# Mutating a nanobody against a DUF1857 family protein

The target is a DUF1857 family protein from Streptomycetaceae: MQINVTEPVNDPSRPGQYVVTRAELWAGLLSKAEYAVPFVAGMTDCTVLERRPDGLVREVVVRGERIREDVVFQEGRRVSFHRQDARATWVIHNEIGEDEAGGLTLTFASEVEFHGPAADAGHDDEAVARMRAGTRQVVRNTLDVIRERVAARIAESEPEPVR

The starting nanobody, numbered sequentially like the target rather than by an antibody scheme: QVQLVESGGGLVQAGGSLRLSCAASGFTFSTYNSAWYRQAPGKEREWVAAISPSRGTPRYADSVKGRFTISRDNAKNTVYLQMNSLKPEDTAVYYCNVFELDPLGYLFAYWGQGTQVTVSA

Modelled complex:
Amino acid sequence: MQINVTEPVNDPSRPGQYVVTRAELWAGLLSKAEYAVPFVAGMTDCTVLERRPDGLVREVVVRGERIREDVVFQEGRRVSFHRQDARATWVIHNEIGEDEAGGLTLTFASEVEFHGPAADAGHDDEAVARMRAGTRQVVRNTLDVIRERVAARIAESEPEPVR
Amino acid sequence: QVQLVESGGGLVQAGGSLRLSCAASGFTFSTYNSAWYRQAPGKEREWVAAISPSRGTPRYADSVKGRFTISRDNAKNTVYLQMNSLKPEDTAVYYCNVFELDPLGYLFAYWGQGTQVTVSA
């Protein structure tokens, strides 16, 4: 099963909107990889267990379940989340891109290979549609958190020269 | 609140049959995958059978193929396990399970409390 959802990062038609830079978007994705609780409804814990030059291993608690993830970075471009259990193998990418006009985009691309008890789960068109719609909402929530942080940082800089 | 309640376990002689039921409530059962697992004393819990919500082919562990049949009735929010040609090795607590894939790709499962099946020689 493959899900791919792309959203624009900035809206050039909105005057007064703070522009999110590629560096700020990347910092936001790294922040989510290290501590995802502000980004994910239902997540109550996110703990880095190991660090590597190109990634980390973390354990999250989501809807009461403890889940281990192996996270891989491609600097400035992509954060990838790997999970595996008896039911499926997952790879989820959070990827920075550009549209044809050079505008920044954020893509969440998921590949799920179902096996064992779950082997037919990816052939349910209604389940695929639900996951696509939910993935779009998660991309939008991620961007909302990043936009809010950028706006707050700029507001703090204007009244006081403090970071 | 999600609830799964198994029934139909008991004591049966080798070669006999039992039918397990799992009644579901508190969620949209028709959209969930359903499975049966079992755990014998001193062993790890193992998958037995699974069935997809709408178009899925039933799937079985090798140890039960040809003897067990999983089915579902979405109108009754119920999944069944028909167990035929039972062997003493089938003695275990049998657990009902449903699972979903959420938008972040996490896979969540709900479990019943289990029902005992004992197969005597």

Every structure here is a computed model, and every binding outcome is a prediction rather than a measurement.

## F99W

F99W is predicted to make little difference to binding. In the binder's CDR3, Phe99 lies against the target's Pro117 and Ala118. The larger tryptophan keeps Ala118 and trades Pro117 for Arg87, Phe114 and Ala121. Meanwhile, binder Pro103, Leu107 and Tyr110 lose hydrogen bonds, which may cancel the benefit of broader packing. The starting design remains the parent sequence.

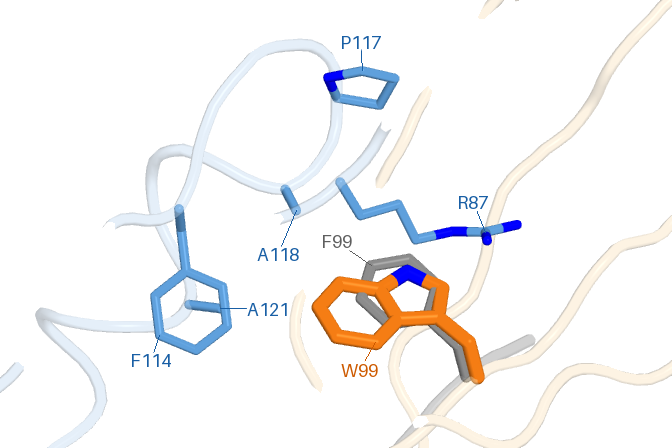
F99W beside target Arg87, Phe114, Pro117, Ala118 and Ala121, with the old side chain in gray, the new one in orange and target residues in blue. The close-ups each come from a single predicted structure, whose polar contacts are dashed; the discussion ignores those that don't recur across predictions.

## L104N

With L104N in place, the modeled binder engages the target better than the parent sequence does. This CDR3 position touches target Val40 and Val138 with either side chain, and in this model it gives up a backbone hydrogen bond to Arg83.

A polar residue beside valines is no obvious improvement. The gain may come from the loop resettling, since binder Leu101, Pro103 and Tyr106 now reach target Val112, Met131 and Met43, respectively, although other contacts are lost. L104N joins the parent sequence.

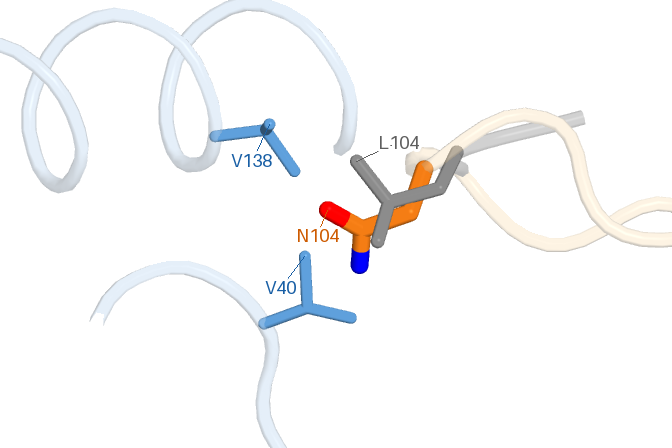
L104N with target Val40 and Val138.

## F99W on the Asn104 background

This time, the F99W form is predicted to grip the target more tightly. Phe99 here contacts target Phe114 and Ala118, and tryptophan keeps both while adding Arg87 and Ala121. Its broad ring suits both nonpolar side chains and the flat face of arginine.

Binder Tyr32 also gains a hydrogen bond to target Arg63, and the earlier losses do not accompany the change. The value of a mutation evidently depends on the surrounding loop. F99W is carried forward.

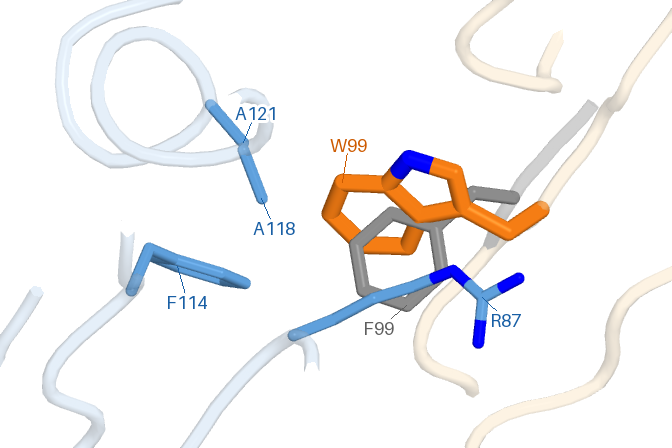
F99W with target Arg87, Phe114, Ala118 and Ala121.

## Y106I

The Y106I variant looks like a far worse binder than the parent sequence in the prediction. Tyr106, in CDR3, nestles among target Met43, Val60, Val62, Ile67, Glu69 and Arg83, and hydrogen-bonds to Arg58, Glu69 and Arg83.

Isoleucine is hydrophobic but lacks the ring's reach and the hydroxyl. No reliable bound arrangement emerges, suggesting that the tyrosine is an anchor. Tyr106 stays.

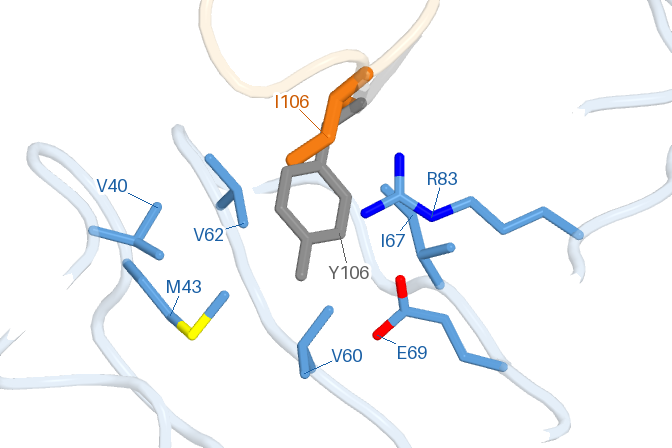
Y106I with target Val40, Met43, Val60, Val62, Ile67, Glu69 and Arg83.

## R59P/G105I

Set against the parent sequence, R59P/G105I is expected to bind more weakly. Arg59, in CDR2, donates hydrogen bonds to the target backbone at Gly116 and Pro117 and touches Asp120. Proline cannot donate, and simply rests on Pro117.

In CDR3, Ile105 adds packing against target Trp90, Ile92 and Ser110. It keeps glycine's backbone hydrogen bond to Arg83 but loses the one to Trp90. Either mutation could be responsible, and neither is kept.

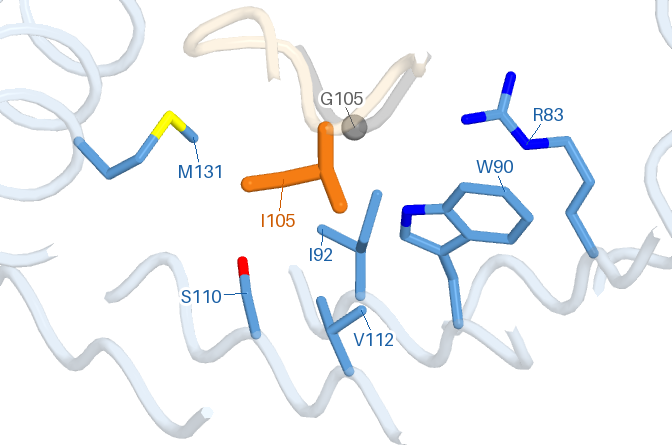
G105I with target Arg83, Trp90, Ile92, Ser110, Val112 and Met131.

## S52T

S52T improves predicted binding. Ser52, in CDR2, touches and hydrogen-bonds to target Asp124. Threonine preserves that chemistry and, with its extra methyl group, also contacts Asp120.

Nearby, binder Pro53 and Arg55 pick up Asp124, and Ser54 bonds to target Arg130. This closer fit appears to outweigh Arg59's lost bonds to the target backbone. S52T enters the parent sequence.

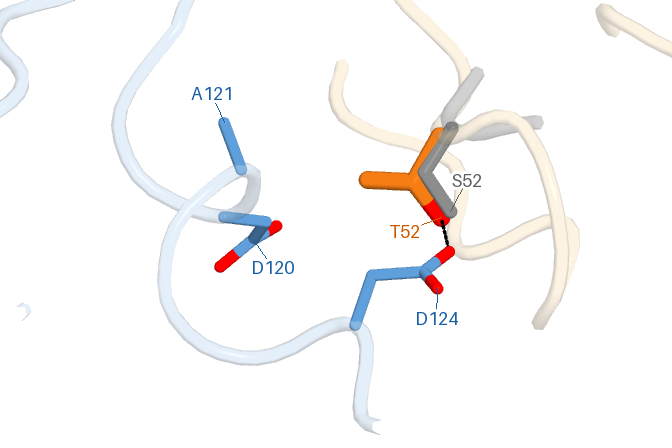
S52T with target Asp120, Ala121 and Asp124.

## F108I

With F108I, the target is predicted to be engaged about as well as before. Both side chains at this CDR3 position lie against target Val62, Arg63 and Glu65, so an aromatic ring seems unnecessary. Binder Arg55 gains a hydrogen bond to the backbone of target His123, without a clear payoff. The parent sequence is unchanged.

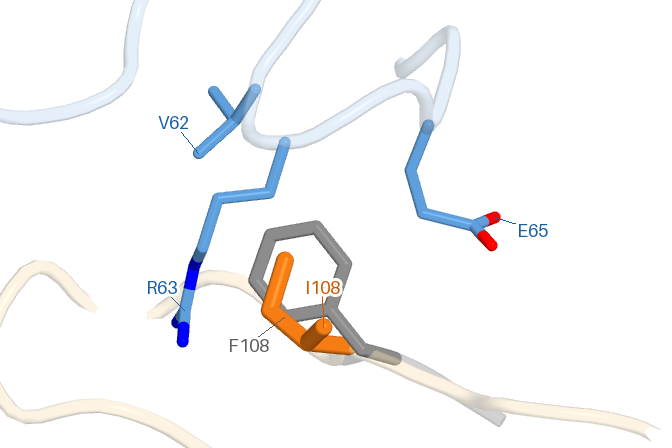
F108I with target Val62, Arg63 and Glu65.

## G105L/F108I

The G105L/F108I form holds the target more tightly in the model. Leu105 retains glycine's backbone hydrogen bonds to target Arg83 and Trp90, while adding hydrophobic contact with Ile92 and Met131. Ile108 stays against Val62 and Arg63, and binder Ala109 gains a backbone bond to target Glu65.

Because F108I alone was roughly neutral, leucine is the likelier contributor, although the pair may cooperate. Unlike isoleucine, leucine branches away from the backbone, which may let it fill space while preserving the bond to Trp90. Both mutations are carried forward.

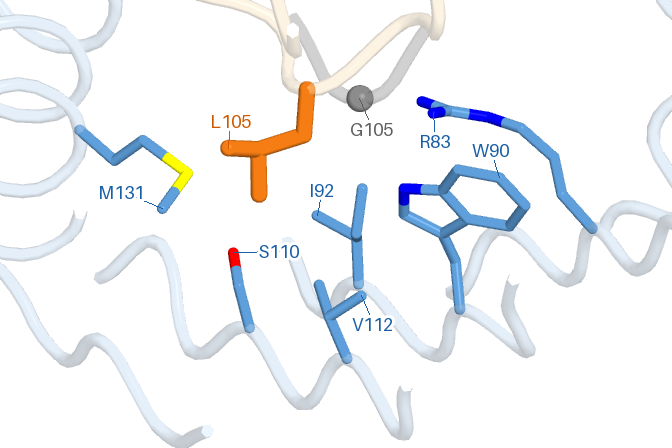
G105L with target Arg83, Trp90, Ile92, Ser110, Val112 and Met131.

## P53Q

P53Q comes out as a weaker predicted binder than the parent sequence. Pro53, in CDR2, sits against target Asp124, whereas glutamine only grazes Asp124, Ala127 and Arg130. Binder Arg55 loses its bond to target His123, and Thr57 loses contact with target Asp120. Proline's rigidity probably helps position these neighbors, and Pro53 is retained.

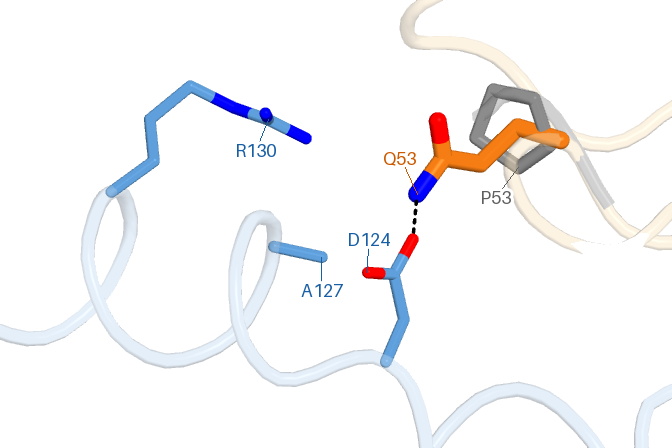
P53Q with target Asp124, Ala127 and Arg130.

## S54G/L101S

In the prediction, S54G/L101S binds far more weakly than the parent sequence. Ser54, in CDR2, hydrogen-bonds to target Asp124 and Glu126, while glycine makes only glancing contact nearby. Leu101, in CDR3, packs against target Trp90, Phe114 and Met131, and the small, polar serine keeps only Met131.

The binder shifts on the target, and Thr52 and Pro53 come away from Asp124. With polar and hydrophobic contacts removed together, the cost cannot be assigned to either mutation. Both are dropped.

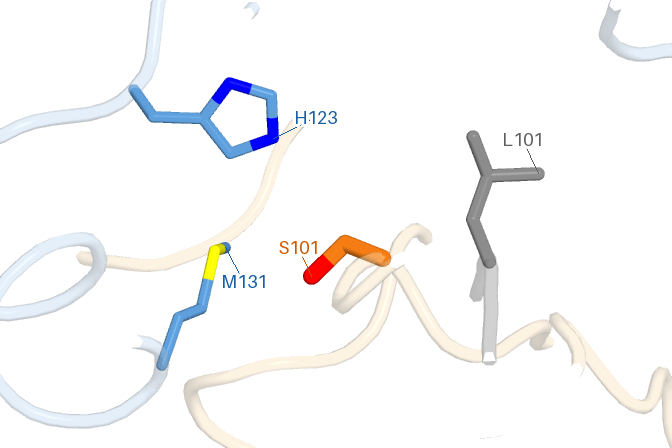
L101S with target His123 and Met131, with the old binder overlaid on the new pose.

## Y106T

Y106T sharply reduces predicted binding. Threonine touches target Val62, Glu65 and Ile67, but loses tyrosine's packing on Met43, Val60 and Arg83 and its hydrogen bonds to Arg58 and Glu69. A hydroxyl on so short a side chain apparently cannot reach those partners. A new salt bridge from binder Asp102 to target Arg63 does not compensate, so Tyr106 remains.

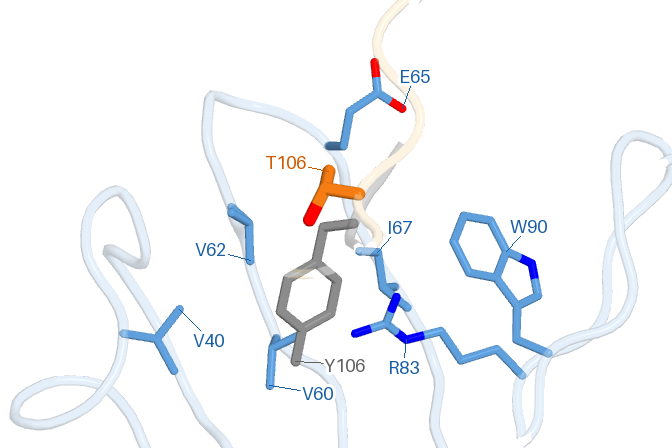
Y106T with target Val40, Val60, Val62, Glu65, Ile67, Arg83 and Trp90.

## E100W

Carrying E100W, the binder is expected to engage the target less well than the parent sequence. Glu100, in CDR3, forms a salt bridge with target Arg63. Tryptophan removes the negative charge and finds no lasting contact of its own, which likely explains the decline. The glutamate is kept.

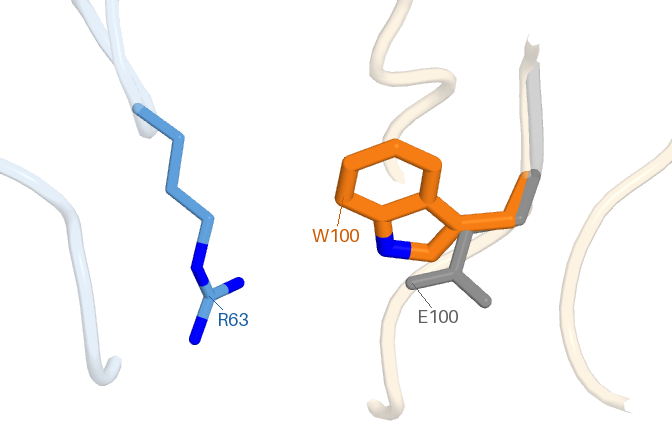
E100W with target Arg63.

## R59I/Y106E

The R59I/Y106E form is predicted to have a far weaker grip. In the parent sequence, Arg59 now touches target Ala119 and forms a salt bridge with Asp120, which isoleucine cannot make. Glutamate at 106 replaces the well-packed aromatic ring with a negative charge.

The model finds no convincing placement for this binder, leaving no new contacts to interpret. Neither mutation is adopted.

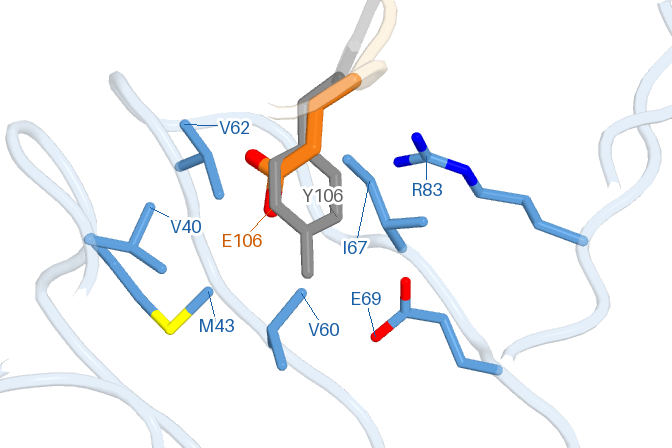
Y106E with target Val40, Met43, Val60, Val62, Ile67, Glu69 and Arg83.

## Y106E

Y106E alone also looks like a much poorer binder than the parent sequence when modeled. Glutamate touches target Val62 and forms a salt bridge with Arg83, but it sits near the like-charged Glu69 and loses most of tyrosine's packing.

This mutation is therefore enough to produce a large drop without R59I. As with isoleucine and threonine, the site seems to miss the long ring with its polar tip. The parent sequence stands.

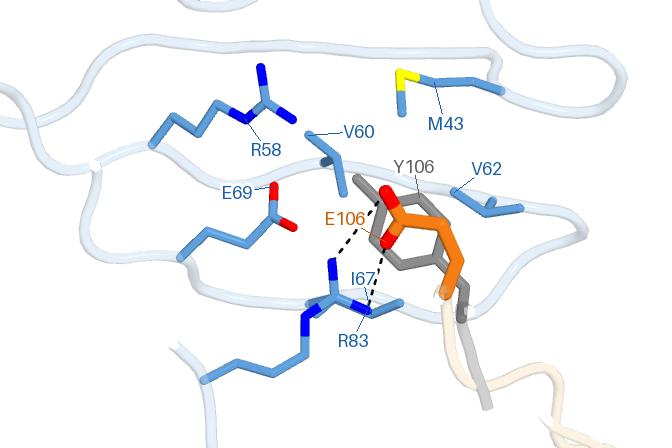
Y106E with target Met43, Arg58, Val60, Val62, Ile67, Glu69 and Arg83.

## R55G

Between R55G and the parent sequence, the variant has the weaker predicted binding. Arg55, in CDR2, hydrogen-bonds to the backbone of target His123, lies against Asp124 and bonds to it through its own backbone. Glycine sustains none of this.

Binder Thr52, Pro53 and Ser54 also lose contacts, suggesting that the more flexible loop sits less securely. Arg55 is retained.

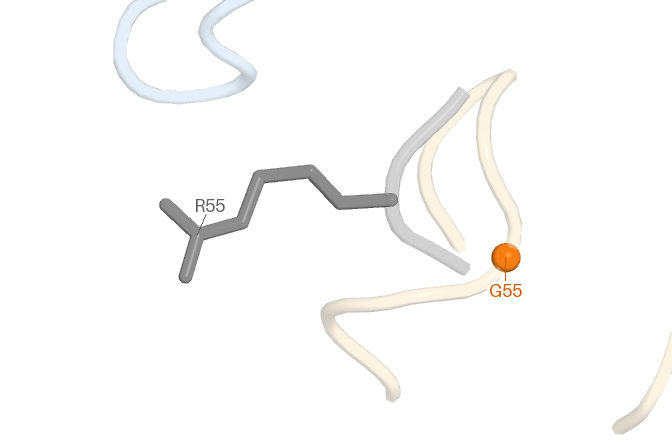
R55G with the old binder overlaid on the new pose and no target residue close enough to be drawn.

## The final design and what the target favors

The best design carries S52T/F99W/L104N/G105L/F108I. It has a confidently modeled interface and is predicted to bind far better than the starting nanobody.

Its sequence is: QVQLVESGGGLVQAGGSLRLSCAASGFTFSTYNSAWYRQAPGKEREWVAAITPSRGTPRYADSVKGRFTISRDNAKNTVYLQMNSLKPEDTAVYYCNVWELDPNLYLIAYWGQGTQVTVSA

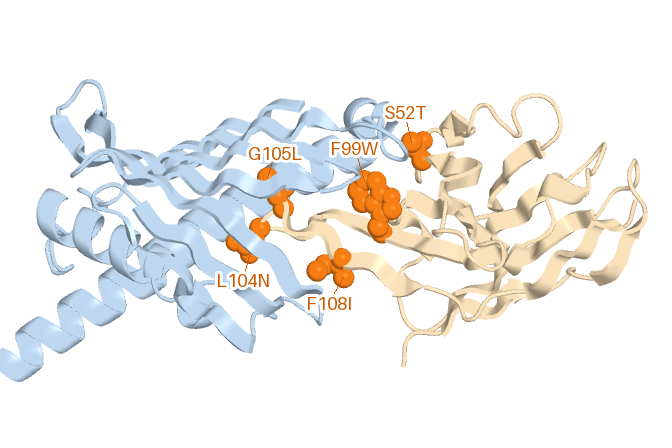
The final complex, with the target in pale blue, the binder in pale orange and side chains that differ from the start as orange spheres.

The predictions favor an interface anchored by the binder's CDR3. Tyr106 is the clearest requirement, combining aromatic packing around target Val60, Val62 and Ile67 with hydrogen bonds to Arg58 and Glu69. Trp99 covers the patch around target Arg87 and Phe114, and is favored when Asn104 is present. Leucines at 101 and 105 suit the hydrophobic surface around target Trp90 and Met131, though neither was varied alone. Position 100 favors a negative charge facing target Arg63, while 108 accepts phenylalanine or isoleucine.

In CDR2, the models favor hydrogen bonding and a well-held loop against target Asp120, Asp124 and Glu126. Thr52, Pro53 and Arg55 each have support from single mutations, with Ser54 and Arg59 supplying further polar contacts.

The predictions argue against shortening or charging residue 106, trading the Glu100 salt bridge for bulk, and loosening CDR2 at positions 53 and 55. Added size tends to be favored where it makes new packing and leaves the surrounding hydrogen bonds largely intact.